Substitutions in a nanobody against 7,8-dihydroneopterin aldolase

The target is 7,8-dihydroneopterin aldolase from Actinomycetota.

Target sequence: MDRIEIRGLRAFGRHGVLESEKAKGQTFVIDLALELDLSRPASTDLLADTVDYGRLAERVAGVVTGTHYDLIEALASRLAELALEEPAVRAVTVRVGKPEAPMDVQVDDVAVVLRRHREPVQ

Starting nanobody, numbered sequentially along the chain: EVKLVESGGGLVQPGGSLRLSCAASGSTSSIGIMGWYRQTPGKQRDLVADITRDGSTFYGDSVKGRFTISRDNTKNTVYLQMNSLKPEDTAVYYCYGLTATGREYWGQGTQVTVSS

Predicted starting complex, target first:
Amino acid sequence: MDRIEIRGLRAFGRHGVLESEKAKGQTFVIDLALELDLSRPASTDLLADTVDYGRLAERVAGVVTGTHYDLIEALASRLAELALEEPAVRAVTVRVGKPEAPMDVQVDDVAVVLRRHREPVQ
Amino acid sequence: EVKLVESGGGLVQPGGSLRLSCAASGSTSSIGIMGWYRQTPGKQRDLVADITRDGSTFYGDSVKGRFTISRDNTKNTVYLQMNSLKPEDTAVYYCYGLTATGREYWGQGTQVTVSS
């Protein structure tokens, strides 16, 4: 399946279970992979035939800052719902990373990755 | 650009109440978190309370149970209801707003004085 990718979208939010995470917040790193058929926009060269990924990125950043969840799984699910509001998107893979997660052990990062499909309508 | 304007500060007796308001104008759709910090002379600003656009609230420990933050997204205004005020609550209260990119906006501050 063809796809559009938004990678490394940084947005500030206060997601997490720890009081320090809720009070101070941190930067989250969002990746989206949107699965859709790109044959039409590739042939027509029209913005109306594809997903406006700039607008979607702005909306994603707005959700990250404008909401709160204890679990980044819930944030990722909310972001997947947002991406699937785009009618052309058949499925989306969302990665929500916490590069500054407070942990007792050293890691390079921690992230949740989930994939959601558009349910068939008709 | 965003401009924040506070109102509602003043002098109140211990045990009294005040309601602070902060109206945001300009590119307000970008502000995901609004809230209040306070500062006493010689100290750093402390978080009082904030609220996300969807209504999730966070309170500093010293104000939990006494203060209530709320937000009217149609008016781009945040409110702080301060009950059971103590002399320790005397401070300059600053409205702030925070965008997804981490950009902060601050009001000029409003004085709250709790004294008999």
């Amino acid at each position: 399946m063809d796809r559009i990718e938004i990678r490394g979208l940084r947005a500030f939010g206060r997601h997490g279970v720890l009081e320090s995470e809720k009070a101070k917040g941190q930067t989250f790193v969002i990746d989206l992979a949107l699965e859709l058929d790109l044959s039409r926009p590739a042939s027509t060269d029209l913005l109306a035939d594809t997903v406006d990924y700039g607008r979607l990125a702005e909306r994603v950043a707005g959700v990250v800052t404008g909401t709160h969840y204890d679990l980044i799984e819930a944030l990722a699910s909310r972001l997947a719902e947002l991406a699937l509001e785009e009618p052309a998107v058949r499925a989306v893979t969302v990665r929500v990373g916490k590069p500054e997660a407070p942990m007792d052990v050293q890691v390079d990062d921690v992230a949740v990755v989930l994939r959601r499909h558009r349910e068939p309508v008709q | 650009e965003v401009k924040l304007v506070e109102s509602g500060g003043g002098l109140v007796q211990p045990g009294g109440s005040l309601r602070l308001s902060c109206a945001a104008s300009g590119s307000t759709s970008s502000i995901g978190i609004m809230g209040w910090y306070r500062q006493t002379p010689g100290k750093q600003r402390d978080l009082v309370a904030d609220i996300t656009r969807d209504g999730s609230t966070f309170y500093g420990d010293s104000v939990k149970g006494r203060f209530t933050i709320s937000r009217d997204n149609t008016k781009n205004t945040v409110y702080l209801q301060m009950n059971s005020l103590k002399p320790e609550d005397t401070a300059v209260y600053y409205c702030y707003g925070l965008t997804a990119t981490g950009r902060e906006y601050w009001g000029q501050g409003t004085q709250v004085t709790v004294s008999s």

All structures and binding effects described here are computed rather than measured.

The first mutant, I33T in the nanobody's CDR1, is expected to reduce affinity. I33 lies against target residues R14 and T65, whereas with threonine the model finds no reliable way to dock the binder. Threonine keeps the branched shape but is shorter and more polar, which suggests that this site needs the nonpolar surface of isoleucine. The starting design remains the running best.

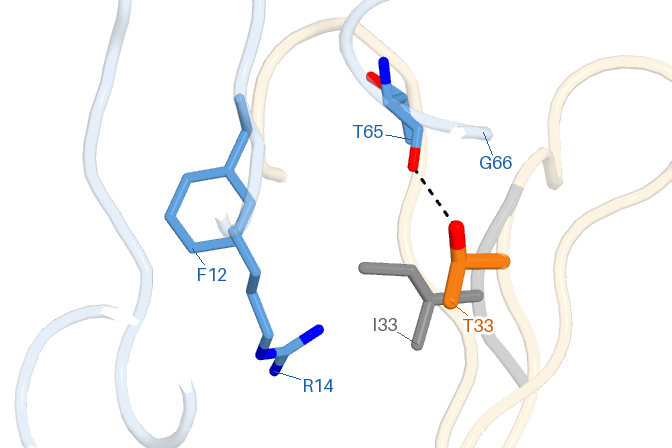
I33T beside target F12, R14, T65 and G66, with the old side chain in gray, the new one in orange and target residues in blue. Dashes in these pictures mark polar contacts in a single prediction; the text goes by what most predictions agree on, which may be fewer bonds.

S56F/A100S comes out ahead in the prediction. In CDR2, S56 touches target H68, and the larger F56 reaches target K22 as well, plausibly by laying its ring along the lysine's hydrocarbon stem. In CDR3, S100 behaves as alanine did, forming a backbone hydrogen bond with target F12 and resting against target A61. Elsewhere, binder Y96 loses its hydrogen bond to target R14. The added packing makes F56 an attractive explanation, but neither substitution is tested alone. Both enter the running best.

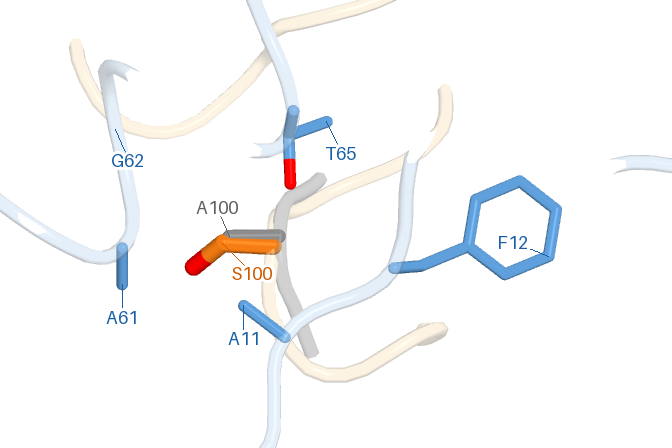
A100S with target A11, F12, A61, G62 and T65.

D50N/F56I is expected to reduce affinity sharply. D50, in CDR2, forms a salt bridge with target R14, and asparagine keeps its shape while removing its charge. I56 gives up the flat ring that spans target K22 and H68. No dependable complex emerges, and either loss could be responsible.

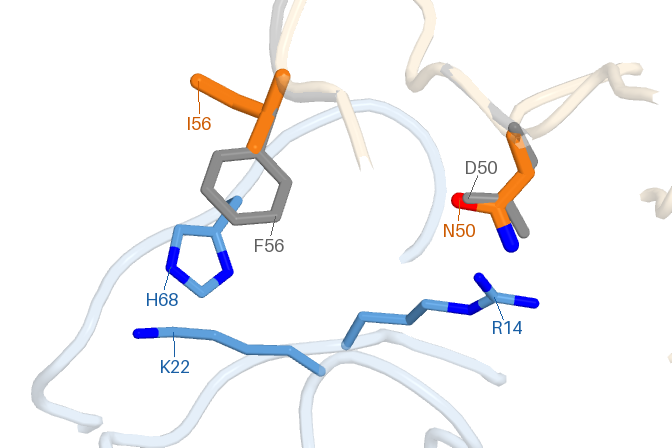
F56I and D50N laid onto the earlier design's pose, with target R14, K22 and H68.

The CDR2 substitution D54E falls far behind in the prediction. D54 packs against target T67 and makes a backbone hydrogen bond with target G66, at the end of a helix. Glutamate keeps the charge and adds only a methylene group, yet the binding mode becomes uncertain. Aspartate often stabilizes tight turns, so it may be holding the loop in the shape this backbone bond requires. A chemically conservative substitution need not be structurally conservative.

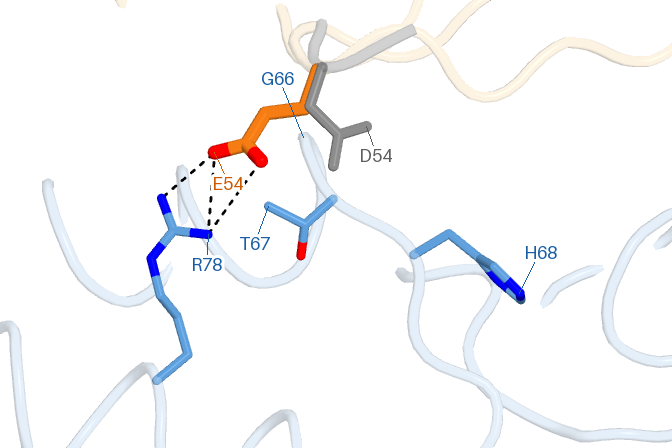
D54E near target G66, T67, H68 and R78.

For T52G/F56G, a large reduction in affinity is expected. Both CDR2 side chains disappear, taking away the surfaces with which T52 meets target G66 and F56 meets target K22 and H68. Glycines also make a loop more flexible and so more costly to order on binding. Either effect might explain why the mutant cannot be docked with confidence.

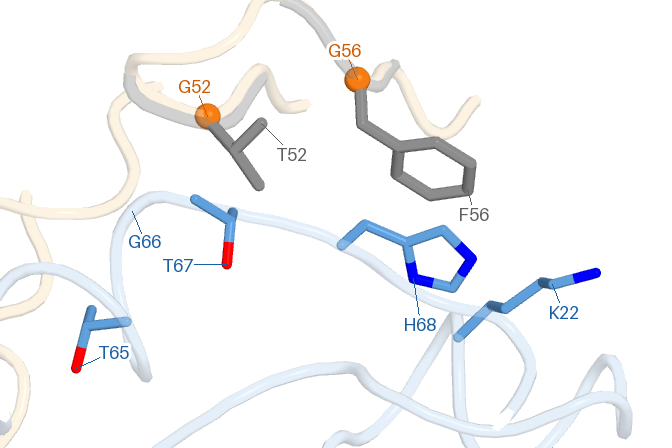
F56G and T52G laid onto the earlier design's pose, with target K22, T65, G66, T67 and H68.

F58H/S100R comes out well behind the running best in the prediction, with no settled position on the target. F58, in CDR2, now rests on the target helix at K22 and A23, and histidine offers a smaller, more polar ring. S100 sits close enough to target F12 for their backbones to bond, with target A61 alongside, so there may be little room for arginine. The two effects cannot be separated.

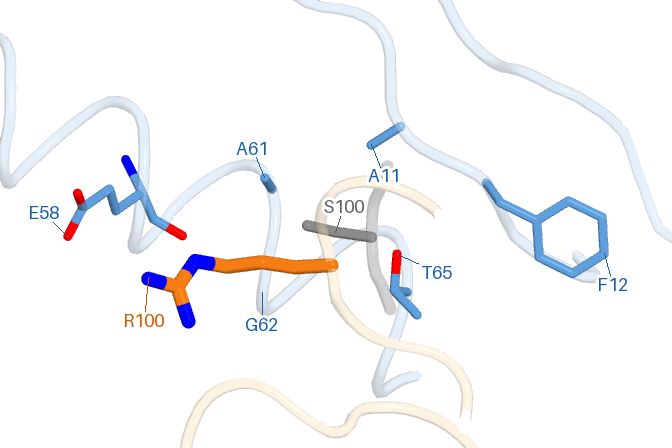
S100R among target A11, F12, E58, A61, G62 and T65.

Affinity is also expected to drop steeply with I33G/S100K, which yields no trustworthy complex. In the running best, I33 touches target F12 as well as R14 and T65, and glycine leaves nothing to fill that space. Lysine again puts a long, charged side chain where alanine and serine fit beside target A61. Crowding is plausible, although the loss of I33 could be enough by itself.

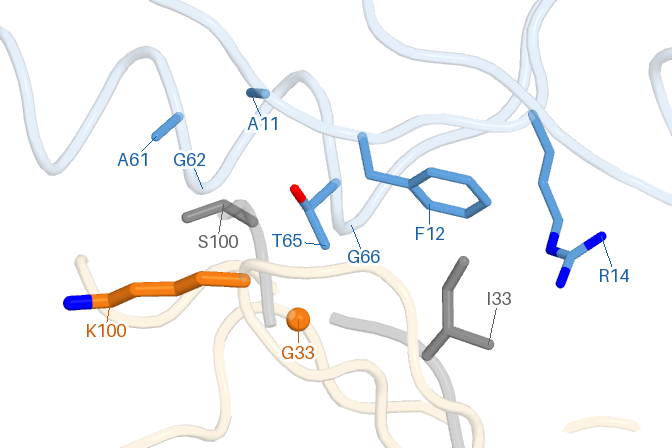
S100K and I33G with target A11, F12, R14, A61, G62, T65 and G66.

R53Y/F56I lands far behind in the prediction. R53, in CDR2, lies against target G66 and hydrogen-bonds to it backbone to backbone. Tyrosine could in principle keep that bond, but its rigid ring may fit poorly, while I56 again removes the aromatic contact with target K22 and H68. The modelled pose is too uncertain to tell which matters.

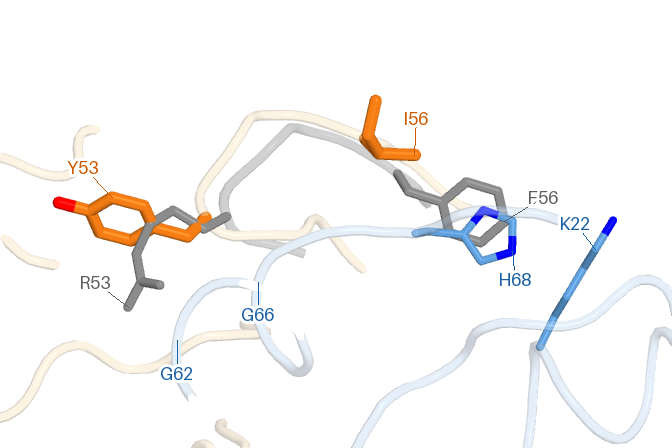
F56I and R53Y near target K22, G62, G66 and H68.

With R53H alone, predicted affinity is essentially unchanged. Histidine preserves both the packing and the backbone hydrogen bond with target G66. A contact made through the main chain can survive a change of side chain, and the length and charge of arginine appear dispensable here. The running best keeps R53.

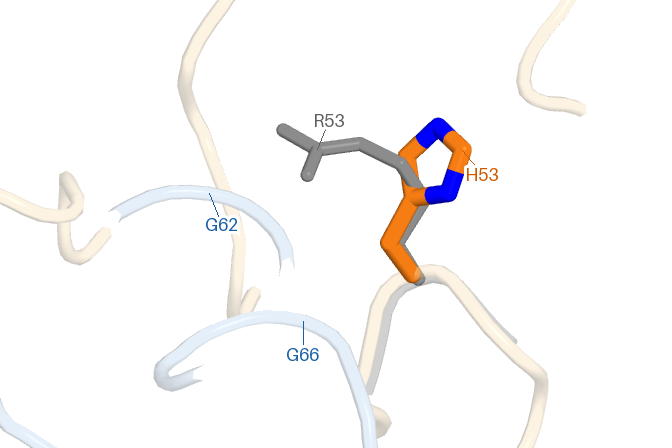
R53H beside target G62 and G66.

The CDR3 mutant L98F/G102A is expected to reduce affinity. L98 packs against F12, on a target strand, while G102 only grazes the same residue. Both substitutions add bulk around this one aromatic ring, and the model no longer places the binder reliably. This mutant alone cannot show which addition is unwelcome.

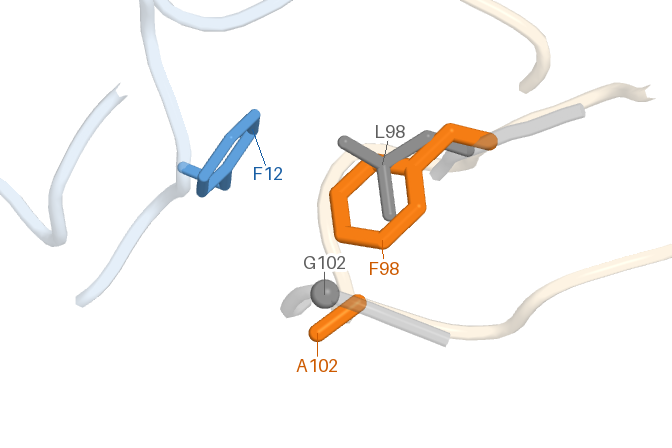
L98F and G102A around target F12.

G102A by itself comes out ahead in the prediction. The new methyl group turns a glancing contact into real packing against target F12, probably by filling a small gap. The comparison points to L98F as the liability in the previous mutant, whether alone or by competing with A102 for space. It also shows how a useful substitution can be hidden by its partner. A102 joins the running best.

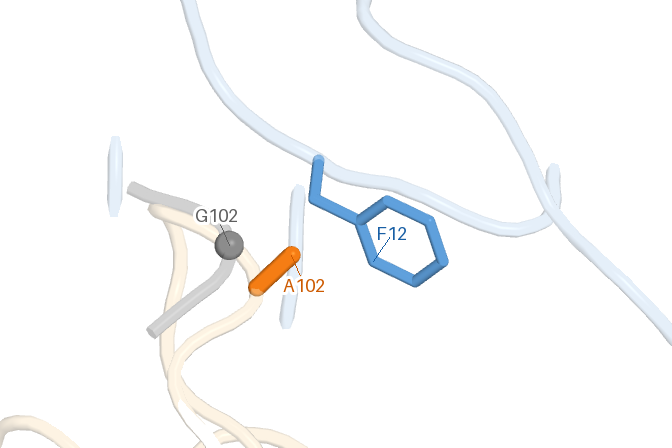
G102A next to target F12.

D50K/D54E is expected to reduce affinity greatly, and its docking is unresolved. Lysine replaces the negative partner of target R14 with a positive charge, so a salt bridge would give way to repulsion. However, D54E, beside target G66 and T67, is already very damaging alone in the prediction, so this result says little about position 50 independently.

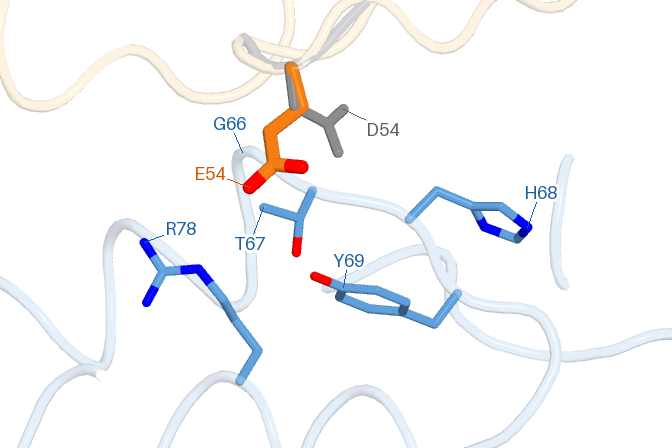
D54E laid onto the earlier design's pose, with target G66, T67, H68, Y69 and R78.

R103K comes out about level with the running best in the prediction. Neither arginine nor lysine at this CDR3 position makes a lasting contact with the target. Exchanging one positive side chain for another away from the contact surface would be expected to matter little, and R103 stays.

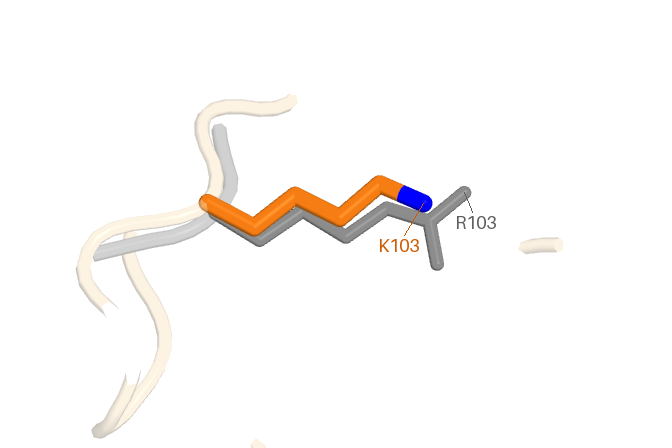
R103K, with no target residue close enough to be drawn.

The prediction puts I33F/A102D far behind, without a credible bound arrangement. Phenylalanine may be too bulky for the space that I33 occupies among target F12, R14 and T65. Aspartate, meanwhile, puts a charge against the ring of target F12, where the methyl group of A102 sits well. Both substitutions disturb the same largely nonpolar patch, and either could account for the result.

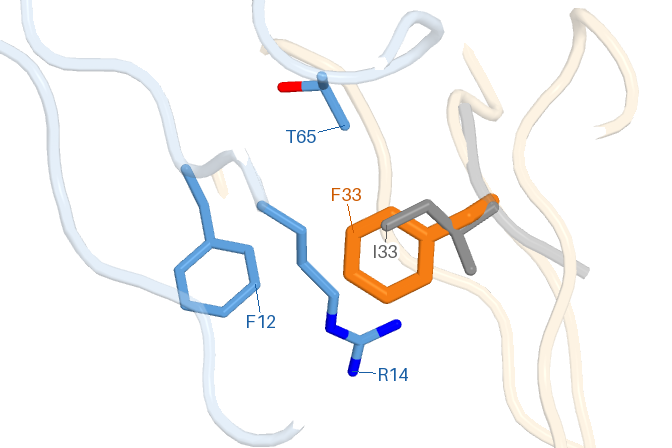
I33F among target F12, R14 and T65.

F58Y/L98I is expected to enhance affinity. In the running best, F58 lies against target E19, K22 and A23. Tyrosine keeps the packing on K22 and A23 and gains a hydrogen bond to E19, as its hydroxyl is well suited to a carboxylate. I98 packs on target F12 as leucine did, with the same volume differently branched. The new hydrogen bond is the most visible gain, though the share of each substitution is unknown. Both are carried forward.

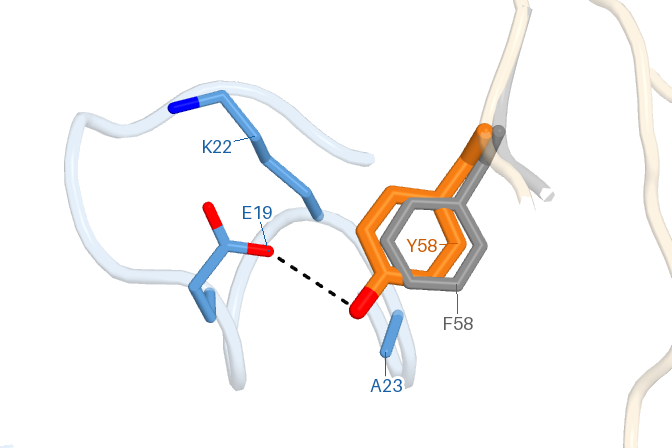
F58Y with target E19, K22 and A23.

With D54I/Y58I, expected affinity falls a long way and the pose becomes doubtful. I54 puts a branched, nonpolar side chain into the loop that meets target G66 and T67, where aspartate may be supporting the turn. I58 has neither the hydroxyl for target E19 nor the ring that covers target K22 and A23. Either change could be costly, and the running best stands.

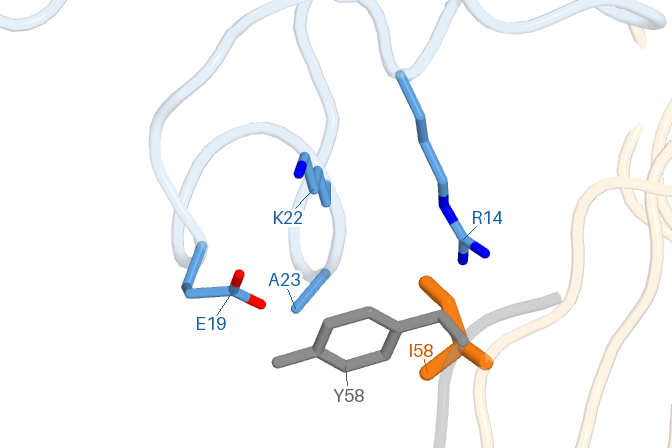
Y58I near target R14, E19, K22 and A23.

The best design overall carries S56F/F58Y/L98I/A100S/G102A. It comes out far ahead of the starting nanobody in the prediction, although its modelled interface is only moderately certain.

Final sequence: EVKLVESGGGLVQPGGSLRLSCAASGSTSSIGIMGWYRQTPGKQRDLVADITRDGFTYYGDSVKGRFTISRDNTKNTVYLQMNSLKPEDTAVYYCYGITSTAREYWGQGTQVTVSS

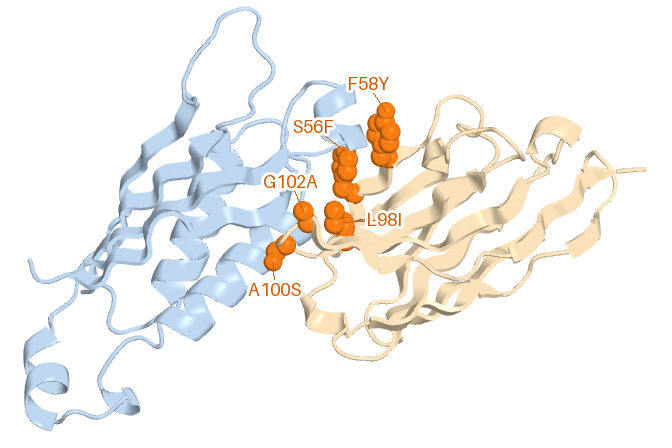
The whole final complex, with the target in pale blue, the binder in pale orange and the side chains that differ from the start as orange spheres.

For this target, the predictions favor closely fitting aliphatic side chains around its F12: isoleucine at binder position 33, isoleucine or leucine at 98, and alanine at 102. Position 100 bonds to the backbone of target F12 and does well with serine or alanine. Threonine at 33 is disfavored, as are mutants containing glycine at 33, phenylalanine at 33 or 98, arginine or lysine at 100, or aspartate at 102.

In CDR2, the favored designs keep D50 opposite target R14, T52 against target G66 and T67, and the backbone bonds from positions 53 and 54 to target G66. Position 54 appears to need aspartate, with even glutamate best avoided. Position 53 accepts arginine or histidine, and in the final model R53 also bonds to the backbone of target G62. Aromatic rings suit the surface around target K22, with F56 extending to target H68 and Y58 offering a hydrogen bond to target E19. Mutants that give up these rings for smaller side chains, or remove the negative charge at 50, all fare poorly in the prediction, though each carries a second substitution. The preferences with the most direct computed support are I33, D54 and A102, each compared with an alternative in a single mutant.